Side-chain choices for a minibinder against a PhiE125 gp8 family phage protein

The binding site on this PhiE125 gp8 family phage protein posed a mixed chemical problem. Nonpolar patches lay among charged side chains and the exposed backbone of the amino terminus, so a binder had to cover greasy surface while satisfying polar groups close by. All structures and binding effects described here are computed estimates that only experiments could confirm.

Target sequence: MSYQLMTPPAEEPVSLAEAKAFLRLDGSDEDGLVTALVKTAREHLETVTGLSLVTQGWRLYRDDWPASGMISLARGPVQSIEAVTVYDGEGVAETISLDGFGLDGRARPARLYLPALAGKRVGPSGIEVDFTAGFGAATAVPEAAKQALLRHVAHMFVFRGAVGPDLEPSGAPEGYDRLIAPLKAWRL

Starting binder sequence: SELERMLQELSRMDDALEKLNDKAFEYSDQGDPRGDDVFQEADRKEKQHLALFEEYRRKIAEAAQ

Modelled complex:
Amino acid sequence: MSYQLMTPPAEEPVSLAEAKAFLRLDGSDEDGLVTALVKTAREHLETVTGLSLVTQGWRLYRDDWPASGMISLARGPVQSIEAVTVYDGEGVAETISLDGFGLDGRARPARLYLPALAGKRVGPSGIEVDFTAGFGAATAVPEAAKQALLRHVAHMFVFRGAVGPDLEPSGAPEGYDRLIAPLKAWRL
Amino acid sequence: SELERMLQELSRMDDALEKLNDKAFEYSDQGDPRGDDVFQEADRKEKQHLALFEEYRRKIAEAAQ
């Protein structure tokens, strides 16, 4: 199984202006670097938590569905299921009815119940689940996530000369794990 | 055949990814710091699976020509 980002987030959880204010930067000389560091910090946080921060669209590819009818979604919180598509051996698509479905989008991991697919075996990536994940707009992202992101940006910014331009920035700052711990156990 | 080997690899990666995801969320729920490494391993393997799946789809489309 694999997840493909289909609709990227329309914005970062913190703006360039917010990041610059946190770094106490005047002017625009570092805008390119700070923008890249915000993106890096956001992707890292999303990776190590399984969270989608700002609203974004994902596609899950699967080749079967459990007999229970229940799957986990490794991206969350899940806002909605947009479509479930099954392909036959000739590549013909069938859209699956969501009648009777269940979604626990706020569990970790999120859970999708589809009794119509229970025990279905189609073959490699013959099942597509399109879903929307995230907390909402940047204003809806938990403050703990924004603070962790900003501290990670500041850490990379301070140590950028020690790592060099062709290496990954140094790891997360001291106290980062404590800031993100509530997000890892977060339930809606 | 090449296509058959690709299918077997995709299936092995699916099984591995399901186990990695289960472990990552279990460690995360327990507050175990190993969860971060398992999430990163799952992310790397997901990207590898997606790349192989896209290659597989391309070869299937070529064979249908």
């Amino acid at each position: 199984m694999s997840y493909q980002l289909m609709t990227p987030p329309a914005e970062e959880p913190v703006s360039l202006a917010e990041a610059k204010a946190f770094l106490r930067l005047d002017g625009s000389d570092e805008d390119g670097l700070v923008t890249a560091l915000v993106k890096t910090a956001r992707e890292h946080l999303e990776t190590v938590t399984g969270l989608s921060l700002v609203t974004q669209g994902w596609r899950l590819y699967r080749d079967d569905w459990p007999a229970s009818g229940m799957i986990s979604l490794a991206r969350g919180p899940v806002q909605s299921i947009e479509a479930v598509t099954v392909y036959d051996g000739e590549g013909v698509a069938e859209t699956i009815s969501l009648d009777g479905f269940g979604l626990d989008g706020r569990a970790r991991p999120a859970r999708l119940y589809l009794p119509a697919l229970a025990g279905k075996r189609v073959g490699p990536s013959g099942i597509e689940v399109d879903f929307t994940a995230g907390f909402g707009a940047a204003t809806a992202v938990p403050e703990a996530a924004k603070q962790a992101l900003l501290r990670h940006v500041a850490h990379m910014f301070v140590f950028r000369g020690a790592v060099g331009p062709d290496l990954e920035p140094s790891g997360a700052p001291e106290g980062y794990d404590r800031l993100i711990a509530p997000l890892k156990a977060w339930r809606l | 055949s090449e296509l058959e080997r690709m299918l077997q690899e995709l299936s092995r990666m699916d099984d591995a990814l399901e186990k990695l995801n289960d472990k990552a969320f279990e460690y995360s729920d327990q507050g175990d710091p190993r969860g971060d490494d398992v999430f990163q391993e799952a992310d790397r393997k997901e990207k590898q699976h997606l790349a192989l799946f896209e290659e597989y789809r391309r070869k299937i489309a070529e064979a249908a020509q």

The 65-residue binder laid two helices across the site. Each variant was compared with the parent, meaning the best design up to that point, and edits always refer to binder positions.

D14M+R57F, with one edit in each helix, greatly reduced predicted binding. Binder Asp14 had rested against target Met1 and hydrogen-bonded to its backbone, near the like charge of target Asp63, while binder Arg57 only grazed target Tyr61. The variant could not be placed reliably on the target. Methionine cannot replace a carboxylate as a strong hydrogen-bond acceptor, but either edit could have caused the loss, and neither was kept.

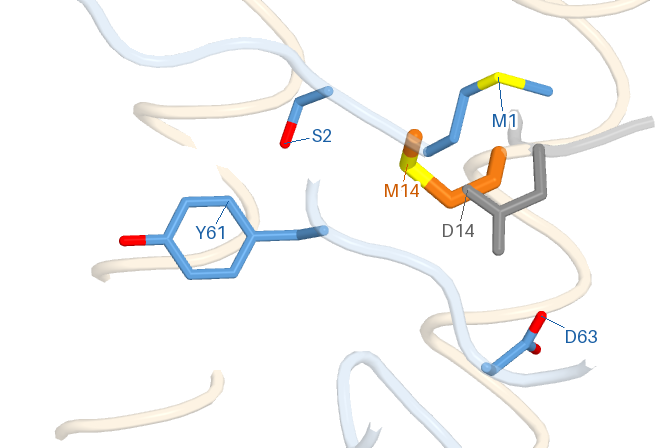
D14M, with the variant laid onto the parent's pose, showing the old side chain in gray, the new one in orange and target Met1, Ser2, Tyr61 and Asp63 in blue. In every panel, a dashed line is a polar contact in that particular model; the description keeps to bonds found in a majority of the models.

With D14S, predicted affinity was much higher. Binder Ser14 kept a hydrogen bond to the backbone of target Met1 and added one between the two main chains. Elsewhere, binder Glu18 gained a salt bridge to target Arg62, and binder Asn21 and Glu46 settled against target Ala74 and Ser2, respectively, although binder His49 lost its contacts with Met1. A small, neutral hydroxyl probably relieved repulsion from target Asp63 and let the helix sit closer to the terminus. This variant became the parent.

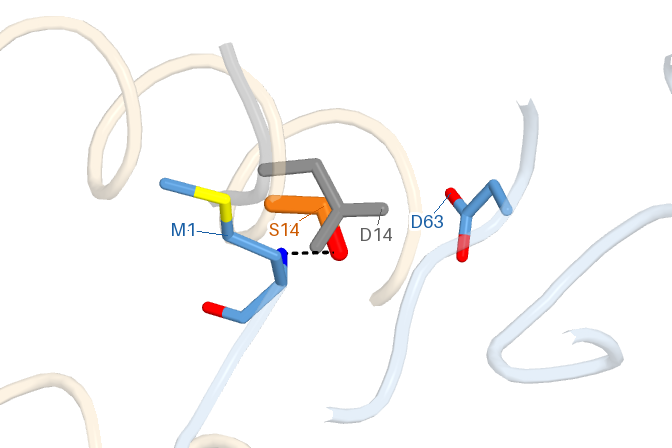
D14S beside target Met1 and Asp63.

G35A, in the second helix, was predicted to be harmful. Neither glycine nor alanine made lasting contact with the target, so the contacts did not explain the result. The added methyl may have disturbed the binder's own shape near the turn between its helices. Gly35 stayed.

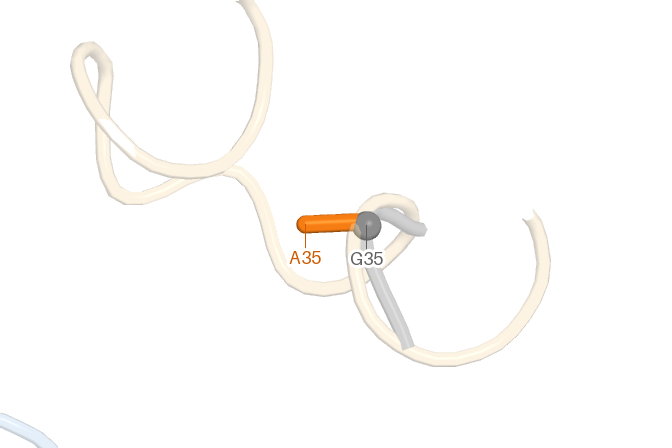
G35A, with no target residue near enough to be drawn.

The S14L variant was predicted to bind far worse. The serine's hydrogen bonds to target Met1 disappeared, and the binder adopted a different pose, with Leu14 against target Glu43, His44 and Thr47. A bulky nonpolar group apparently did not fit beside the terminus. New contacts in a displaced pose need not make up for the old ones, and the serine was retained.

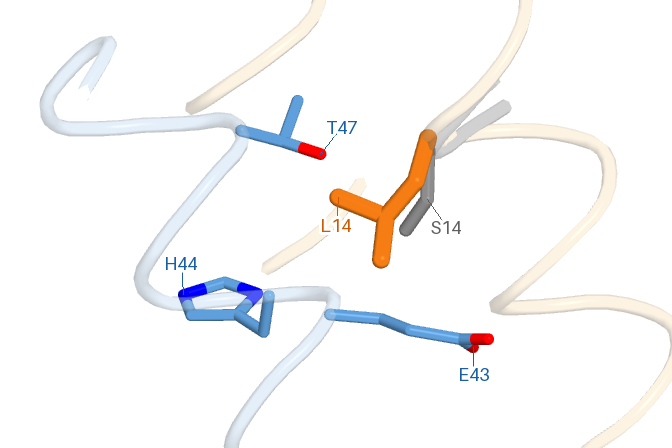
S14L, with the parent laid onto the new pose, near target Glu43, His44 and Thr47.

F39V lowered predicted affinity sharply. From the second helix, binder Phe39 had covered target Val48 and Thr49, and with valine there was no dependable binding arrangement. Valine is also hydrophobic, but it is shorter and its branching near the backbone suits helices poorly. The position seemed to need the reach and broad face of the ring, so the edit was dropped.

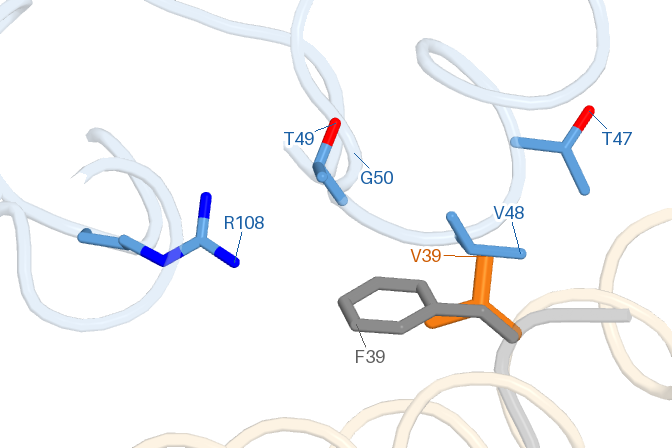
F39V laid onto the parent's pose, with target Thr47, Val48, Thr49, Gly50 and Arg108.

Predicted binding was also greatly reduced by L17R+F39H. Binder Leu17 had only brushed target Met1 and Ser2, whereas binder Phe39 lay on the nonpolar patch at target Val48 and Thr49. No well-defined complex emerged. Histidine is smaller and more polar than phenylalanine, and arginine would bring positive charge near the target's amino terminus. Either could have hurt, and the parent was left as it was.

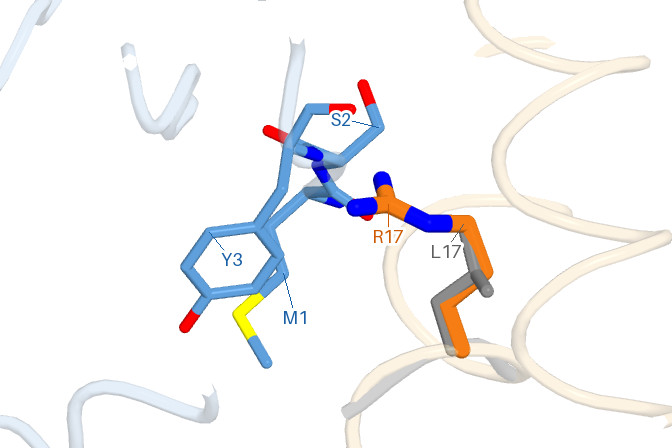
L17R laid onto the parent's pose, beside target Met1, Ser2 and Tyr3.

L17Y on its own was predicted to be very harmful. The tyrosine made fuller contact than leucine had, lying against target Met1 and Tyr3, and binder His49 regained contact with Met1. However, binder Ser14 lost its main-chain hydrogen bond to Met1, while binder Asn21 and Leu50 came away from target Ala74 and Ser2, respectively. The large ring may have acted as a wedge, gaining local packing at the expense of the surrounding fit. Leu17 was kept.

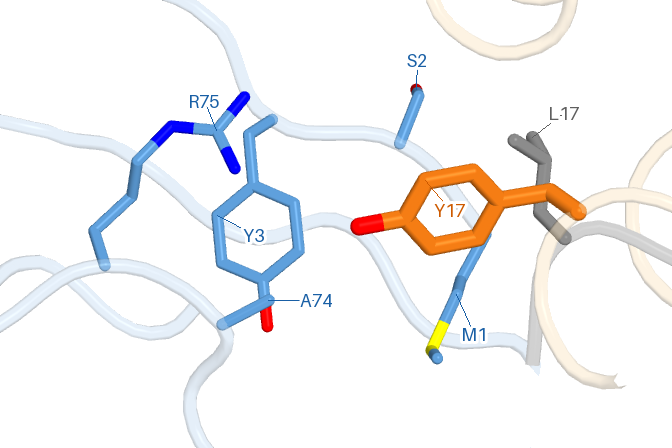
L17Y among target Met1, Ser2, Tyr3, Ala74 and Arg75.

For S14A+F39Q, predicted affinity was far lower. In the parent, these positions supplied hydrogen bonds to target Met1 and packing on target Val48 and Thr49, but the variant's placement was too uncertain to assign contacts. Alanine removed a hydroxyl, and glutamine put a polar amide where a ring had been. Given F39V, losing the ring might have been enough, so the effect of alanine remained unknown. Both edits were discarded.

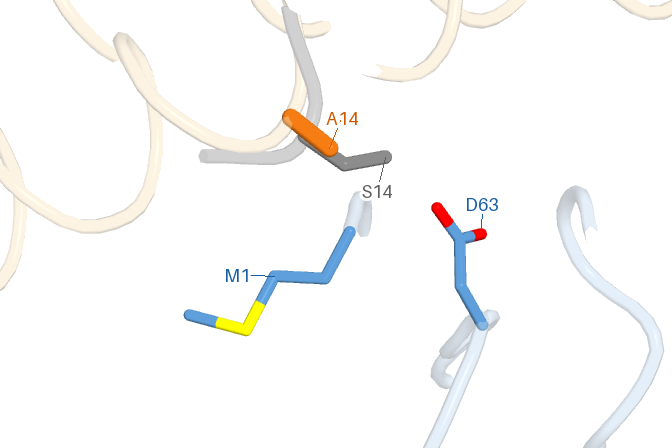
S14A laid onto the parent's pose, near target Met1 and Asp63.

S28E, at the end of the first helix, strongly reduced predicted binding. Binder Ser28 had hydrogen-bonded to target Arg108 and the backbone of target Lys184, and the variant found no convincing position on the target. Glutamate might look attractive beside two basic residues, but it is longer than serine and cannot donate a side-chain hydrogen bond when charged. The spot probably suited a compact hydroxyl, and the serine remained.

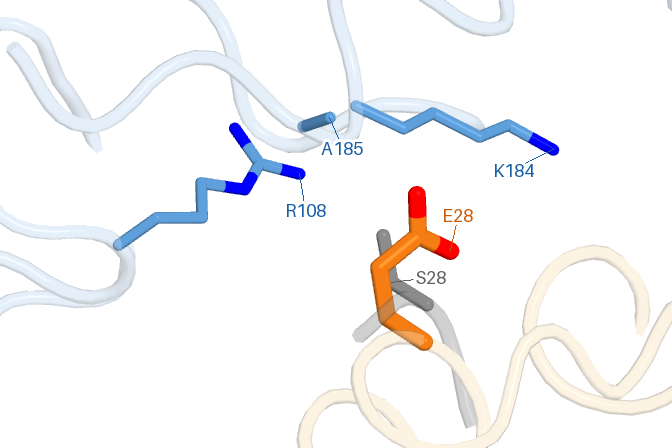
S28E with target Arg108, Lys184 and Ala185.

L7K+I60R improved predicted binding. Binder Lys7 lay against target Pro124 just as leucine had, which the hydrocarbon stem of lysine allows, and binder position 60 had no persistent target contact before or after. The contacts therefore offered no clear explanation. Replacing exposed greasy groups with charged, helix-friendly ones may have helped the binder itself, although neither edit could be credited alone. Both joined D14S in the new parent.

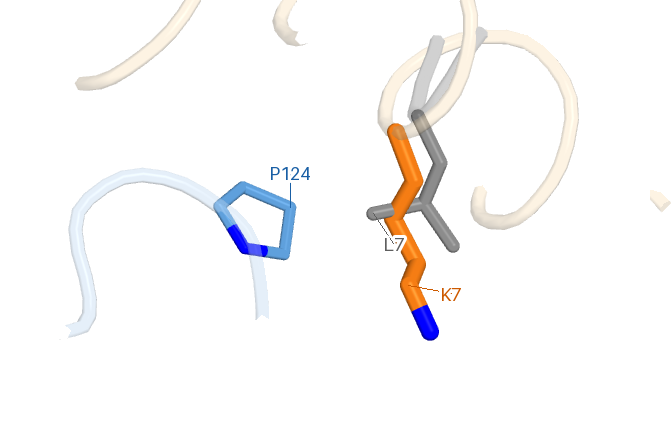
L7K next to target Pro124.

With E18V, the binder was predicted to bind much worse. Glu18, in its first helix, had both leaned on target Met1 and formed a salt bridge with target Arg62. Valine has neither the length nor the charge for that double role, which plausibly explained why no reliable pose was obtained. The glutamate stayed.

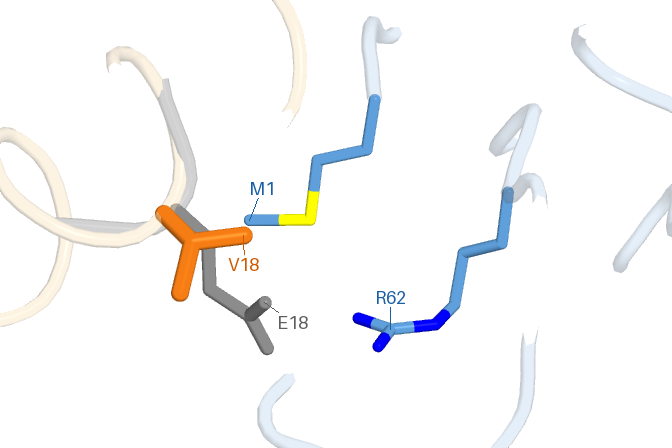
E18V laid onto the parent's pose, with target Met1 and Arg62.

D36E left predicted binding essentially unchanged. Like the aspartate, binder Glu36 touched target Val48 and paired with target Lys184. It no longer sat close to the like charge of target Asp177, and binder Phe39 gained contact with target Gly50, but these shifts brought no clear benefit. Either acid seemed adequate at this end of the second helix, and the parent kept Asp36.

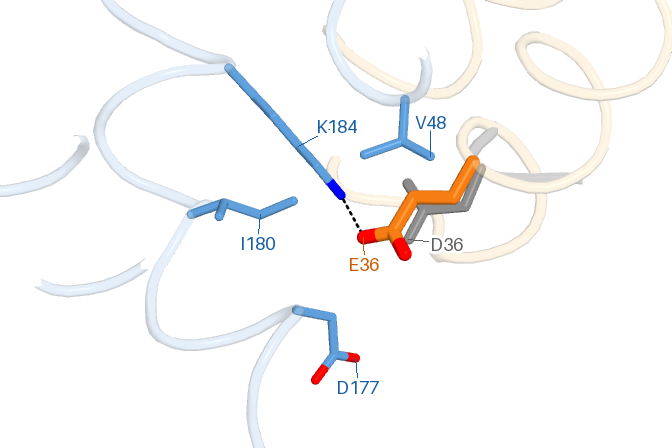
D36E among target Val48, Asp177, Ile180 and Lys184.

E18Q+F39S gave much lower predicted affinity. Glutamine preserved the length of binder Glu18 but lacked the charge that paired with target Arg62, while serine offered little of the surface with which binder Phe39 covered target Val48 and Thr49. The modelled complex was poorly defined. Because both changed together, this variant did not show whether the charge at position 18 was essential, and it was set aside.

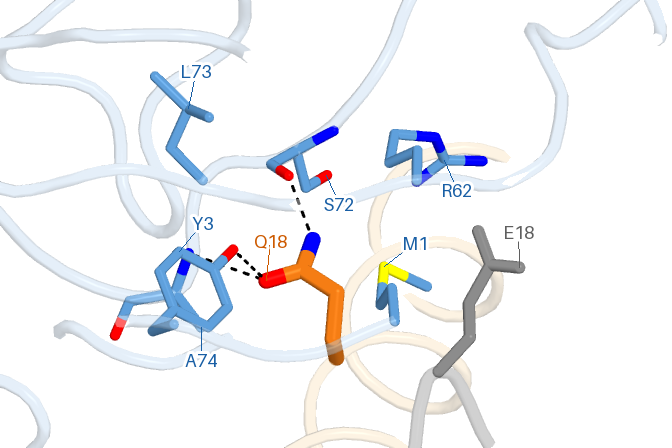
E18Q with nearby target residues including Met1, Tyr3, Arg62 and Ala74.

Y56E+R57M, late in the second helix, was predicted to be strongly harmful. Binder Tyr56 had rested on target Pro124, and binder Arg57 had lightly met target Tyr61. The variant bound in another orientation, where Glu56 had no consistent partner and Met57 lay against target Met70, Gly102 and Tyr113. Aromatic rings pack well on proline, so losing the tyrosine may have loosened this end, though the methionine could also have contributed. Neither edit was carried forward.

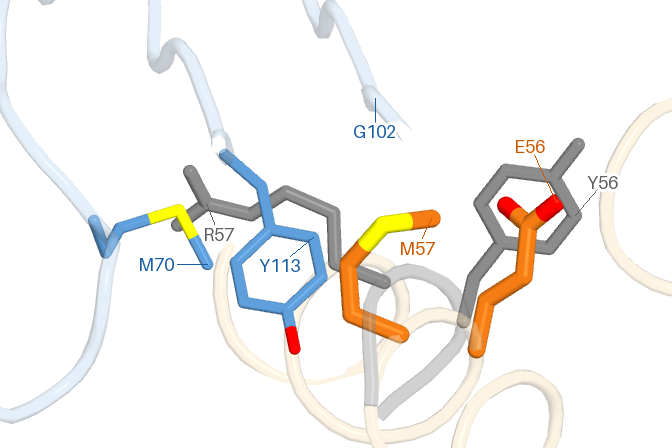
Y56E+R57M, with the parent laid onto the new pose, near target Met70, Gly102 and Tyr113.

Predicted affinity fell steeply with F25E. From the first helix, binder Phe25 had nestled against target Ala74, Arg108 and Pro109, and without it the binder had no trustworthy placement. Despite the arginine's charge, this patch probably acted mainly as a nonpolar surface, since arginine can pack against a ring with its stem and flat end group. A carboxylate would cover less of it and be costly to strip of water. Phe25 was retained.

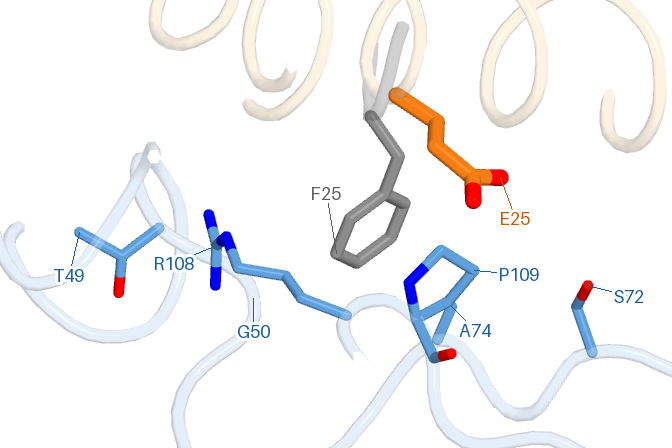
F25E laid onto the parent's pose, with target residues including Ala74, Arg108 and Pro109.

The best design overall carried L7K+D14S+I60R. It was predicted to bind far better than the starting binder, and its interface was modelled with confidence.

Final binder sequence: SELERMKQELSRMSDALEKLNDKAFEYSDQGDPRGDDVFQEADRKEKQHLALFEEYRRKRAEAAQ

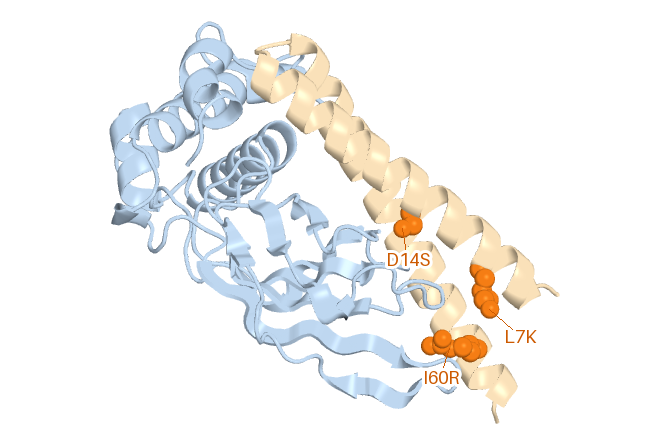
The whole final complex, with the target in pale blue, the binder in pale orange and the side chains that differ from the start as orange spheres.

Taken together, the predictions favored aromatic binder residues over the target's nonpolar patches: Phe25 against target Ala74, Arg108 and Pro109, and Phe39 against target Val48 and Thr49. Binder Tyr56 on target Pro124 may have played a similar part, though it was never changed alone. Where the binder met target backbone, small hydroxyl side chains were preferred, with Ser14 at target Met1 and Ser28 by target Arg108 and Lys184. Acids suited binder position 18, facing target Arg62, and position 36, where either length paired with target Lys184. Lys7 and Arg60 at the binder's periphery were predicted to help as a pair.

The predictions argued against an acid or a bulky nonpolar group at binder position 14, tyrosine at 17, valine at 18, alanine at 35 and a smaller side chain at 39. They also disfavored glutamate at 25 or 28, despite the positive charge nearby. In these models the target favored a binder that left room for its amino terminus, kept its nonpolar patches covered and offered opposite charges only where they also fitted in shape.